Side-chain requirements of a minibinder against an I36 peptidase inhibitor

A surface that mixes aromatic rings with charged groups asks a binder to cover the rings without stranding a charge or a backbone polar group away from water. The site considered here, on a family I36 peptidase inhibitor from Actinomadura, poses this problem largely in loops, where tryptophans and other nonpolar residues lie among aspartates and arginines. All structures and outcomes below are computed, so they represent predictions of binding rather than measurements.

The target sequence is: MALVAMVPLGVVGLSAPASAGEWCGWNEICMFEDALYRGDRYVSHTAVPGRYQIDWWNGDNEISSAMNNSFDFCVRLYDNDDWTGATYTIGYDEVHSTLPGFNDRAESFIVWRCR

The starting design, a helical minibinder of 94 residues, is: NLEDLSEEELEELLEEILERLHEVQKLVRRAYRIALKNDPEFAKTLKAILDAGQKLLKGFQKSSIKEMIKKAEKAYNYLKKYEDEVVDFVKKNQ

This is the structural model for those sequences.
């Protein structure tokens, strides 16, 4: 029932409510189409431990920058959609204006507590 | 002044200001984490400051690169005003 809880706490793949402004919000993980956090924002959700896939946005591997605005969680990007292959890690409270060696490659990711 | 820059020059400027903005955001966020334990009233103030800075970035992802630069500079300058007080607090309360 969505009426009372129209946008409940973050469900995988749903955009979490941001504080004012669209700069990746408190405790959010955001991933962007282009470098410098430009283009479409393909991933935006509360930092919650788990395994996530990116393939629902057509699997084009378009992600080229990311923000991890969480204080205690890390993100590991994977080249394959099954959490295997080459990786790229974004630590807590890090923003990466490019993904050296990993632009347009991510198909899945994990989030885990790393502090 | 921005009207005379190439796209590459604008991207370099944007990257530079975003790095500065991120560094001051990290500082204020670190102070906020410390204040949650040591001075809850100051924590409320720091959160309000961070939220106000976030509001200055409204619409950032859909902005032109020149607007992105202006928004990032505005947010940076806003947070920068509190830097000395925040640094003093962190030093006292490590």
């Amino acid at each position: 029932m969505a009426l009372v809880a129209m946008v409940p706490l973050g469900v995988v793949g749903l955009s979490a409510p941001a504080s004012a402004g669209e700069w990746c919000g408190w405790n959010e993980i955001c991933m962007f189409e282009d470098a410098l956090y430009r283009g479409d924002r393909y991933v935006s959700h509360t930092a919650v431990p788990g395994r996530y896939q990116i393939d629902w946005w057509n699997g084009d591997n378009e992600i080229s920058s990311a923000m991890n605005n969480s204080f205690d969680f890390c993100v590991r990007l994977y080249d394959n959609d099954d959490w295997t292959g080459a990786t790229y890690t974004i630590g807590y409270d890090e923003v990466h204006s490019t993904l050296p060696g990993f632009n347009d490659r991510a198909e899945s990711f994990i989030v885990w507590r790393c502090r | 002044n921005l009207e005379d820059l190439s796209e590459e020059e604008l991207e370099e400027l944007l990257e530079e200001i975003l790095e500065r903005l991120h560094e001051v955001q990290k500082l204020v966020r670190r102070a906020y984490r410390i204040a949650l334990k040591n001075d809850p009233e100051f924590a409320k103030t720091l959160k309000a400051i961070l939220d106000a800075g976030q509001k200055l970035l409204k619409g950032f992802q859909k902005s032109s690169i020149k607007e992105m630069i202006k928004k990032a500079e505005k947010a940076y300058n806003y947070l920068k005003k509190y830097e000395d007080e925040v640094v003093d607090f962190v030093k006292k309360n490590q």

Each step makes one substitution in the parent sequence, the best design up to that point. The first is E15I, in the binder's first helix, where the glutamate rests against target L36 and hydrogen-bonds to target S97. The variant underperforms in silico by a wide margin, and no reliable complex is predicted. Isoleucine can offer nonpolar contact but no side-chain hydrogen bond, which may explain the loss.

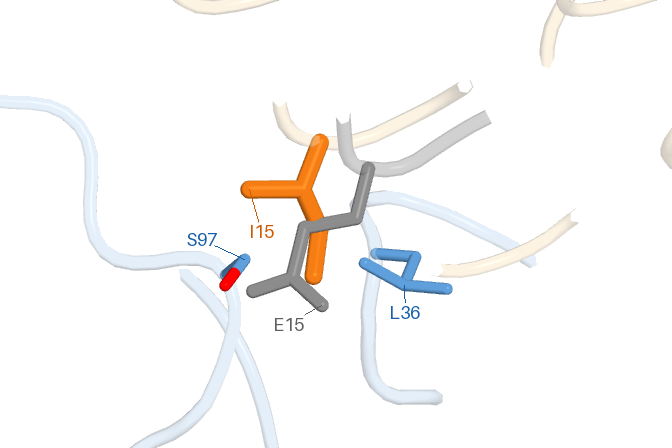
E15I beside target L36 and S97, with the old side chain in gray, the new one in orange and target residues in blue. Here and below, any dashes link polar atoms that lie close in one sampled model; the description keeps to bonds found in a majority of the models.

Further along that helix, R33E replaces an arginine that touches target F71 and pairs with target D72, while lying close to the like-charged target R115. The variant performs on a par with the parent sequence, which is retained. Glutamate now pairs with R115 and sits near D72, apparently exchanging one balance of attraction and repulsion for another.

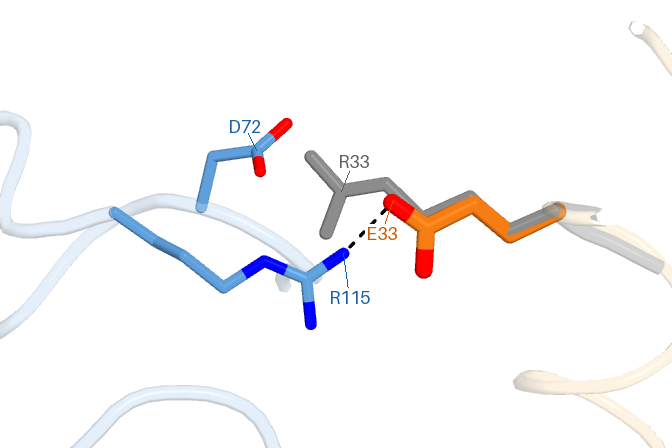
R33E with target D72 and R115, the old binder overlaid on the new pose.

R33V removes the charge from the same arginine, between target F71, D72 and R115. Again the prediction is essentially unchanged, and arginine stays. Valine keeps the contact with F71, although binder H22 and R29 lose their polar links to target D93. Charge at position 33 therefore seems dispensable.

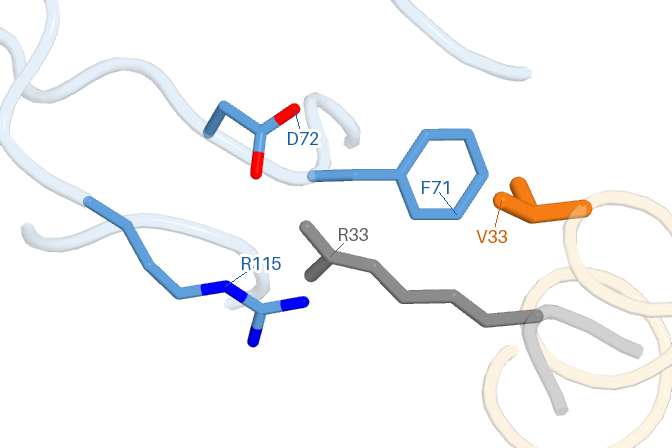
R33V with target F71, D72 and R115.

E15V returns to the glutamate that meets target L36 and S97. This variant greatly underperforms in silico and has no dependable pose. Valine and isoleucine both lack the polar tip that reaches S97, and both branch near the backbone, which helices tolerate less well. Either property could be responsible.

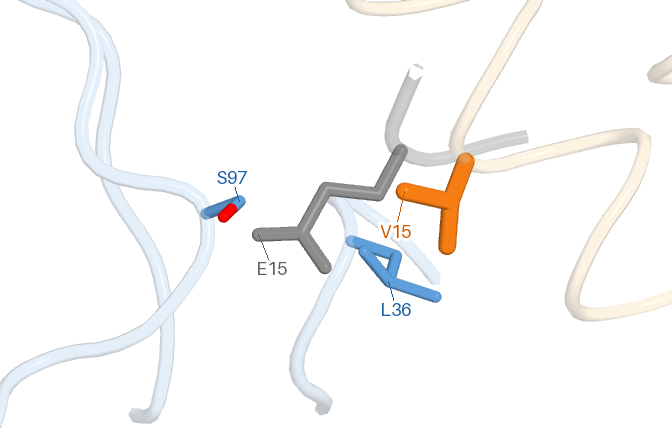
E15V with target L36 and S97.

The next step, R29V, alters a first-helix arginine that forms a salt bridge with target D93. It underperforms in silico, and its placement on the target is uncertain. A short, neutral side chain cannot pair with the aspartate, suggesting that this position needs positive charge, reach or both.

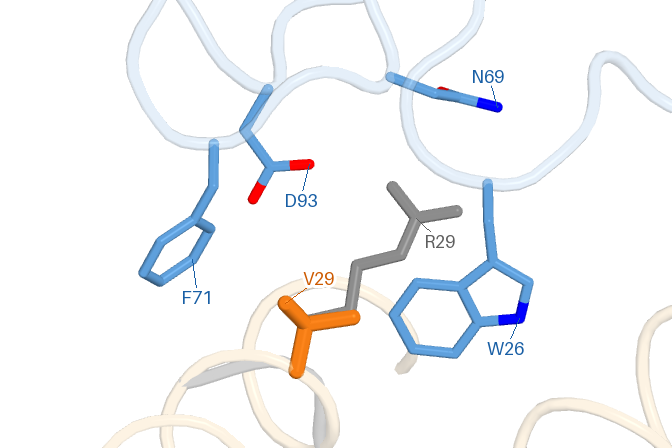
R29V overlaid on the earlier design's pose, with target W26, N69, F71 and D93.

R29K exchanges that same partner of target D93 for lysine. The variant outperforms the parent sequence in silico and replaces it. Lysine preserves the salt bridge and also lies against target W26 and F71, so its slimmer end may fit better beside the rings. A backbone hydrogen bond appears between binder G59 and target G21, but it also arose with R33E and R33V without evident benefit.

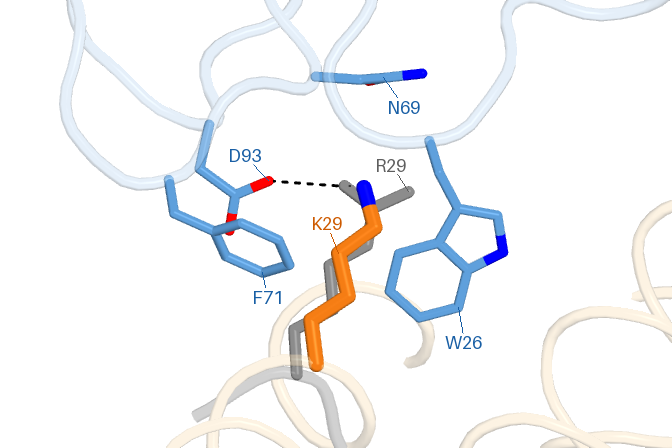
R29K with target W26, N69, F71 and D93.

Nearer the start of the first helix, L14W enlarges a leucine that contacts target L36. It outperforms in silico by a large margin and is carried forward. The indole reaches target W23 as well as L36 and hydrogen-bonds to the L36 backbone. Elsewhere, binder Q25 meets target W26, and binder K29 gains hydrogen bonds to the backbone of target W26 and N69. Added nonpolar coverage and a polar anchor probably seat the whole helix more closely.

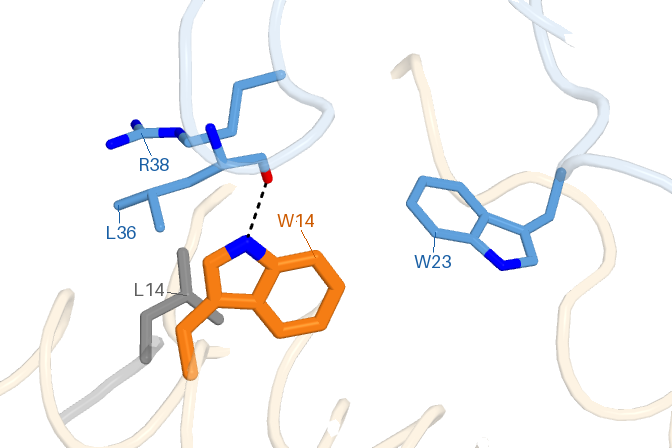
L14W with target W23, L36 and R38.

In the second helix, L50N replaces a leucine that now rests on target W26. The variant underperforms markedly in silico. Asparagine still touches W26 and even hydrogen-bonds to it, and binder V28 gains contact there, but binder Q25, K29 and D51 each lose an interaction with that residue. A polar amide seems a poor replacement for a nonpolar surface against this ring.

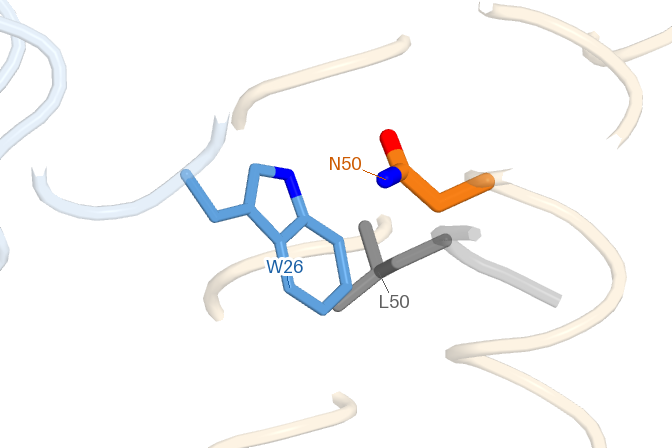
L50N with target W26.

E11R reverses the charge of a first-helix glutamate that lies on target L36 and pairs with target R38. In silico it underperforms severely, yielding no credible binding pose. The likely cause is that an attraction to R38 becomes a repulsion.

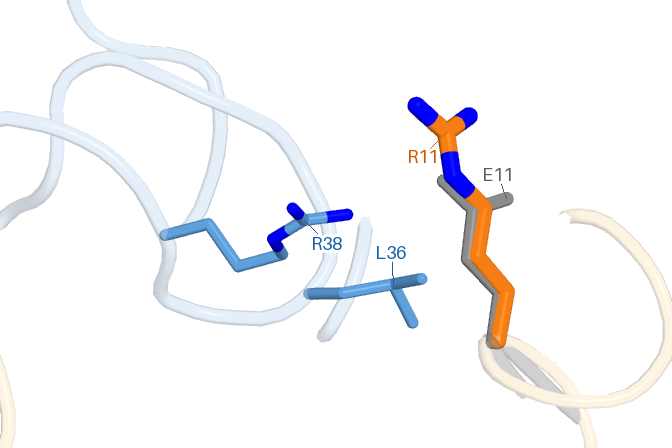
E11R overlaid on the earlier design's pose, with target L36 and R38.

Q54W acts on a second-helix glutamine that touches target G25 and hydrogen-bonds to the backbone of target W23, C24 and W26. It substantially underperforms the parent sequence in silico. Tryptophan lies against C24 and G25 without those hydrogen bonds, and the links from binder Q25, K29 and D51 to target W26 disappear. This exposed backbone appears to need a compact polar partner more than a large ring.

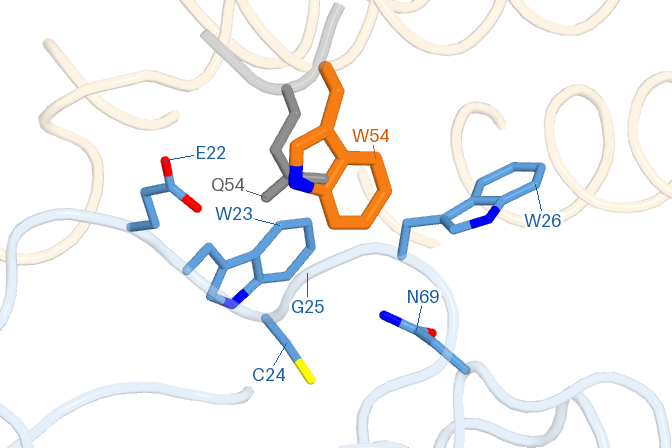
Q54W with target E22, W23, C24, G25, W26 and N69.

R33A shortens the arginine beside target F71, D72 and R115 to a methyl group. The result underperforms strongly in silico. Alanine scarcely reaches F71, binder Y32 loses contact with that ring, and binder Q25 and K29 lose interactions with target W26. Since glutamate and valine were tolerated, side-chain bulk may matter more here than charge, although those variants had an earlier parent sequence.

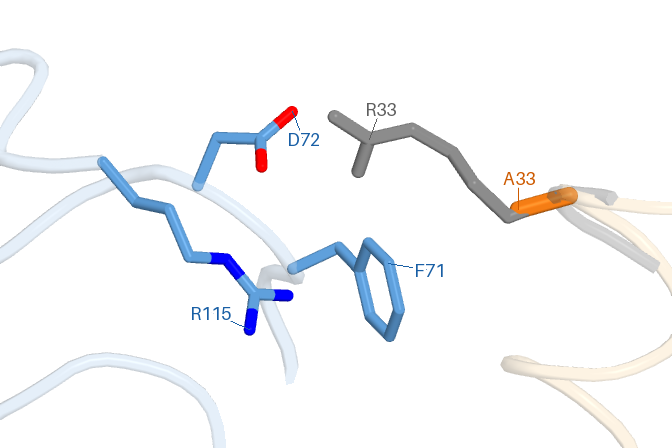
R33A with target F71, D72 and R115.

K26N changes a first-helix lysine that leans on target D93 without forming a salt bridge. The variant roughly matches the parent sequence in silico and is not adopted. Asparagine keeps the contact, while binder Q54 loses its hydrogen bond to the backbone of target W23. The lysine's charge seems to contribute little.

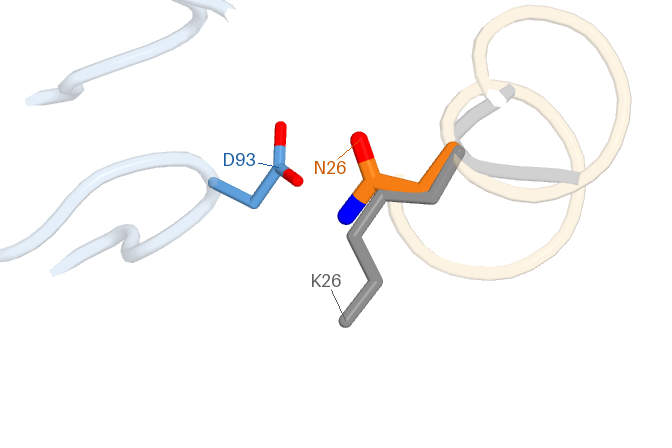
K26N with target D93.

In the loop after the binder's second helix, Q61D replaces a glutamine that contacts target W23 and F32. It outperforms in silico and becomes the parent sequence. Aspartate instead touches target A20 and hydrogen-bonds to the backbone of target G21. The shorter side chain may suit this stretch of the target better.

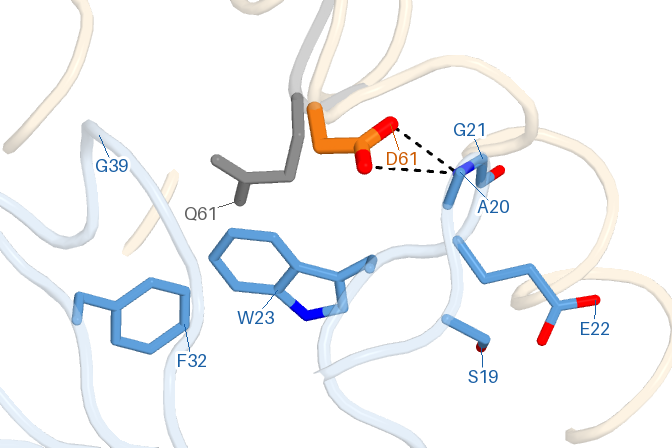
Q61D with target S19, A20, G21, E22, W23, F32 and G39.

K29E alters the lysine that pairs with target D93, lies against target W26 and F71, and hydrogen-bonds to the backbone of W26 and target N69. The variant heavily underperforms in silico, with no trustworthy complex. Glutamate would repel D93 and could not donate those hydrogen bonds. Together with the valine result, this points to a need for a long cationic side chain.

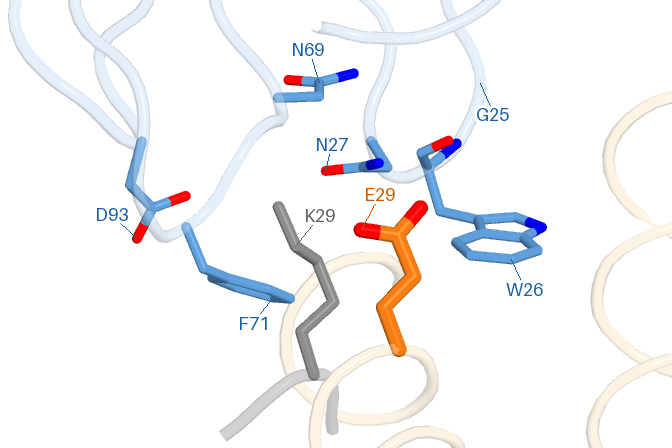
K29E with target G25, W26, N27, N69, F71 and D93.

L18D substitutes a first-helix leucine that sits against target W23 and Y37. It too underperforms by a wide margin in silico, and no convincing pose emerges. Burying a carboxylate against aromatic rings would cost hydration while giving up nonpolar contact, which is the probable explanation.

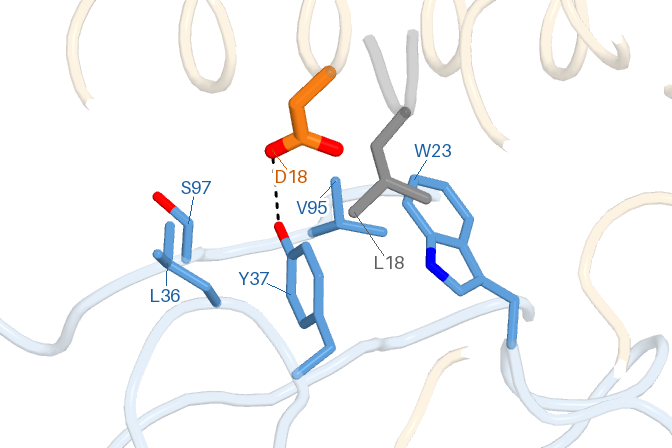
L18D with target W23, L36, Y37, V95 and S97.

K62N concerns a binder loop lysine that paired with target D40 in the starting design but has no persistent partner in the parent sequence. The outcome in silico is about level, so lysine remains. Asparagine finds no lasting contact either, consistent with a position outside the working interface.

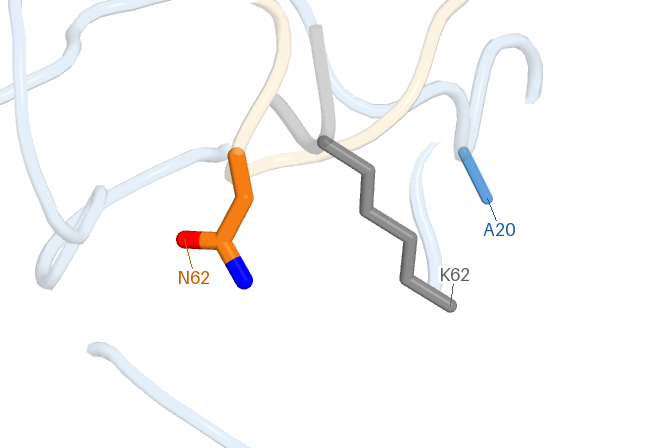
K62N with target A20.

In the same loop, F60M replaces a phenylalanine that rests on target W23. The variant outperforms the parent sequence in silico and is kept. Methionine contacts the same tryptophan. Its flexibility might allow a closer fit, but the contacts alone do not explain the gain.

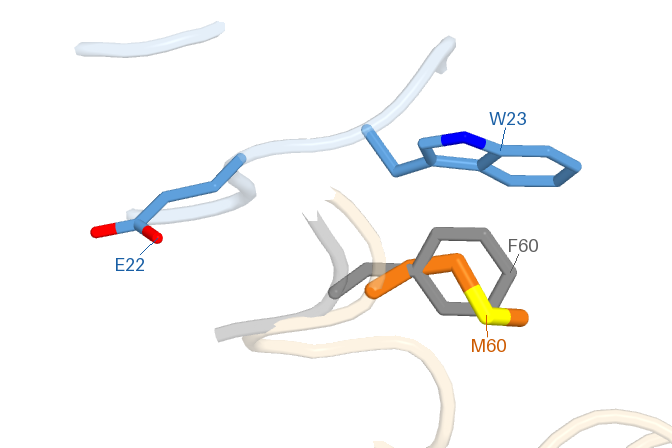
F60M with target E22 and W23.

The best design overall combines L14W, R29K, F60M and Q61D. It greatly outperforms the starting design in silico, and its interface is predicted with confidence, although binder D61 is no longer among its evident contacts.

Its sequence is: NLEDLSEEELEELWEEILERLHEVQKLVKRAYRIALKNDPEFAKTLKAILDAGQKLLKGMDKSSIKEMIKKAEKAYNYLKKYEDEVVDFVKKNQ

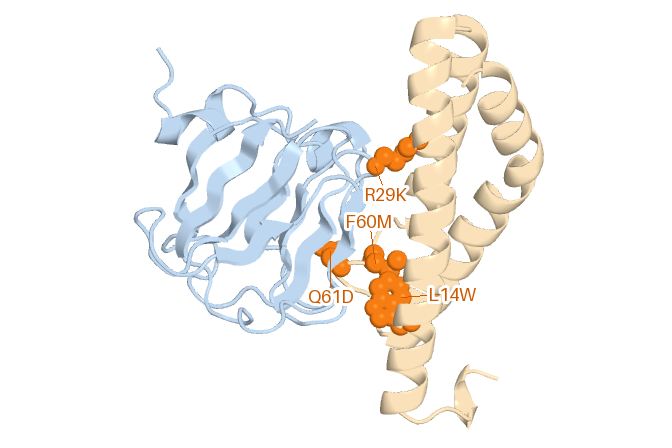
The final complex, with the target in pale blue, the binder in pale orange and side chains that differ from the start as orange spheres.

The predictions favor a binder that covers both target tryptophans while satisfying the polar groups around them. Target W23 is best met by nonpolar side chains at binder positions 14, 18 and 60, here tryptophan, leucine and methionine, with W14 also bonding to the backbone of target L36. Target W26 favors leucine at binder position 50 and lysine at 29, which also reaches target D93. The polar anchors are binder E11 facing target R38, binder E15 facing target S97, and binder Q54 along the backbone beside target W26. Aspartate is preferred to glutamine at 61, position 33 appears to need more bulk than alanine but no particular charge, and 26 and 62 tolerate asparagine. The models disfavor charge reversal at 11 or 29, valine at 29, branched nonpolar residues at 15, small polar or acidic replacements for the leucines at 18 and 50, and a large ring at 54.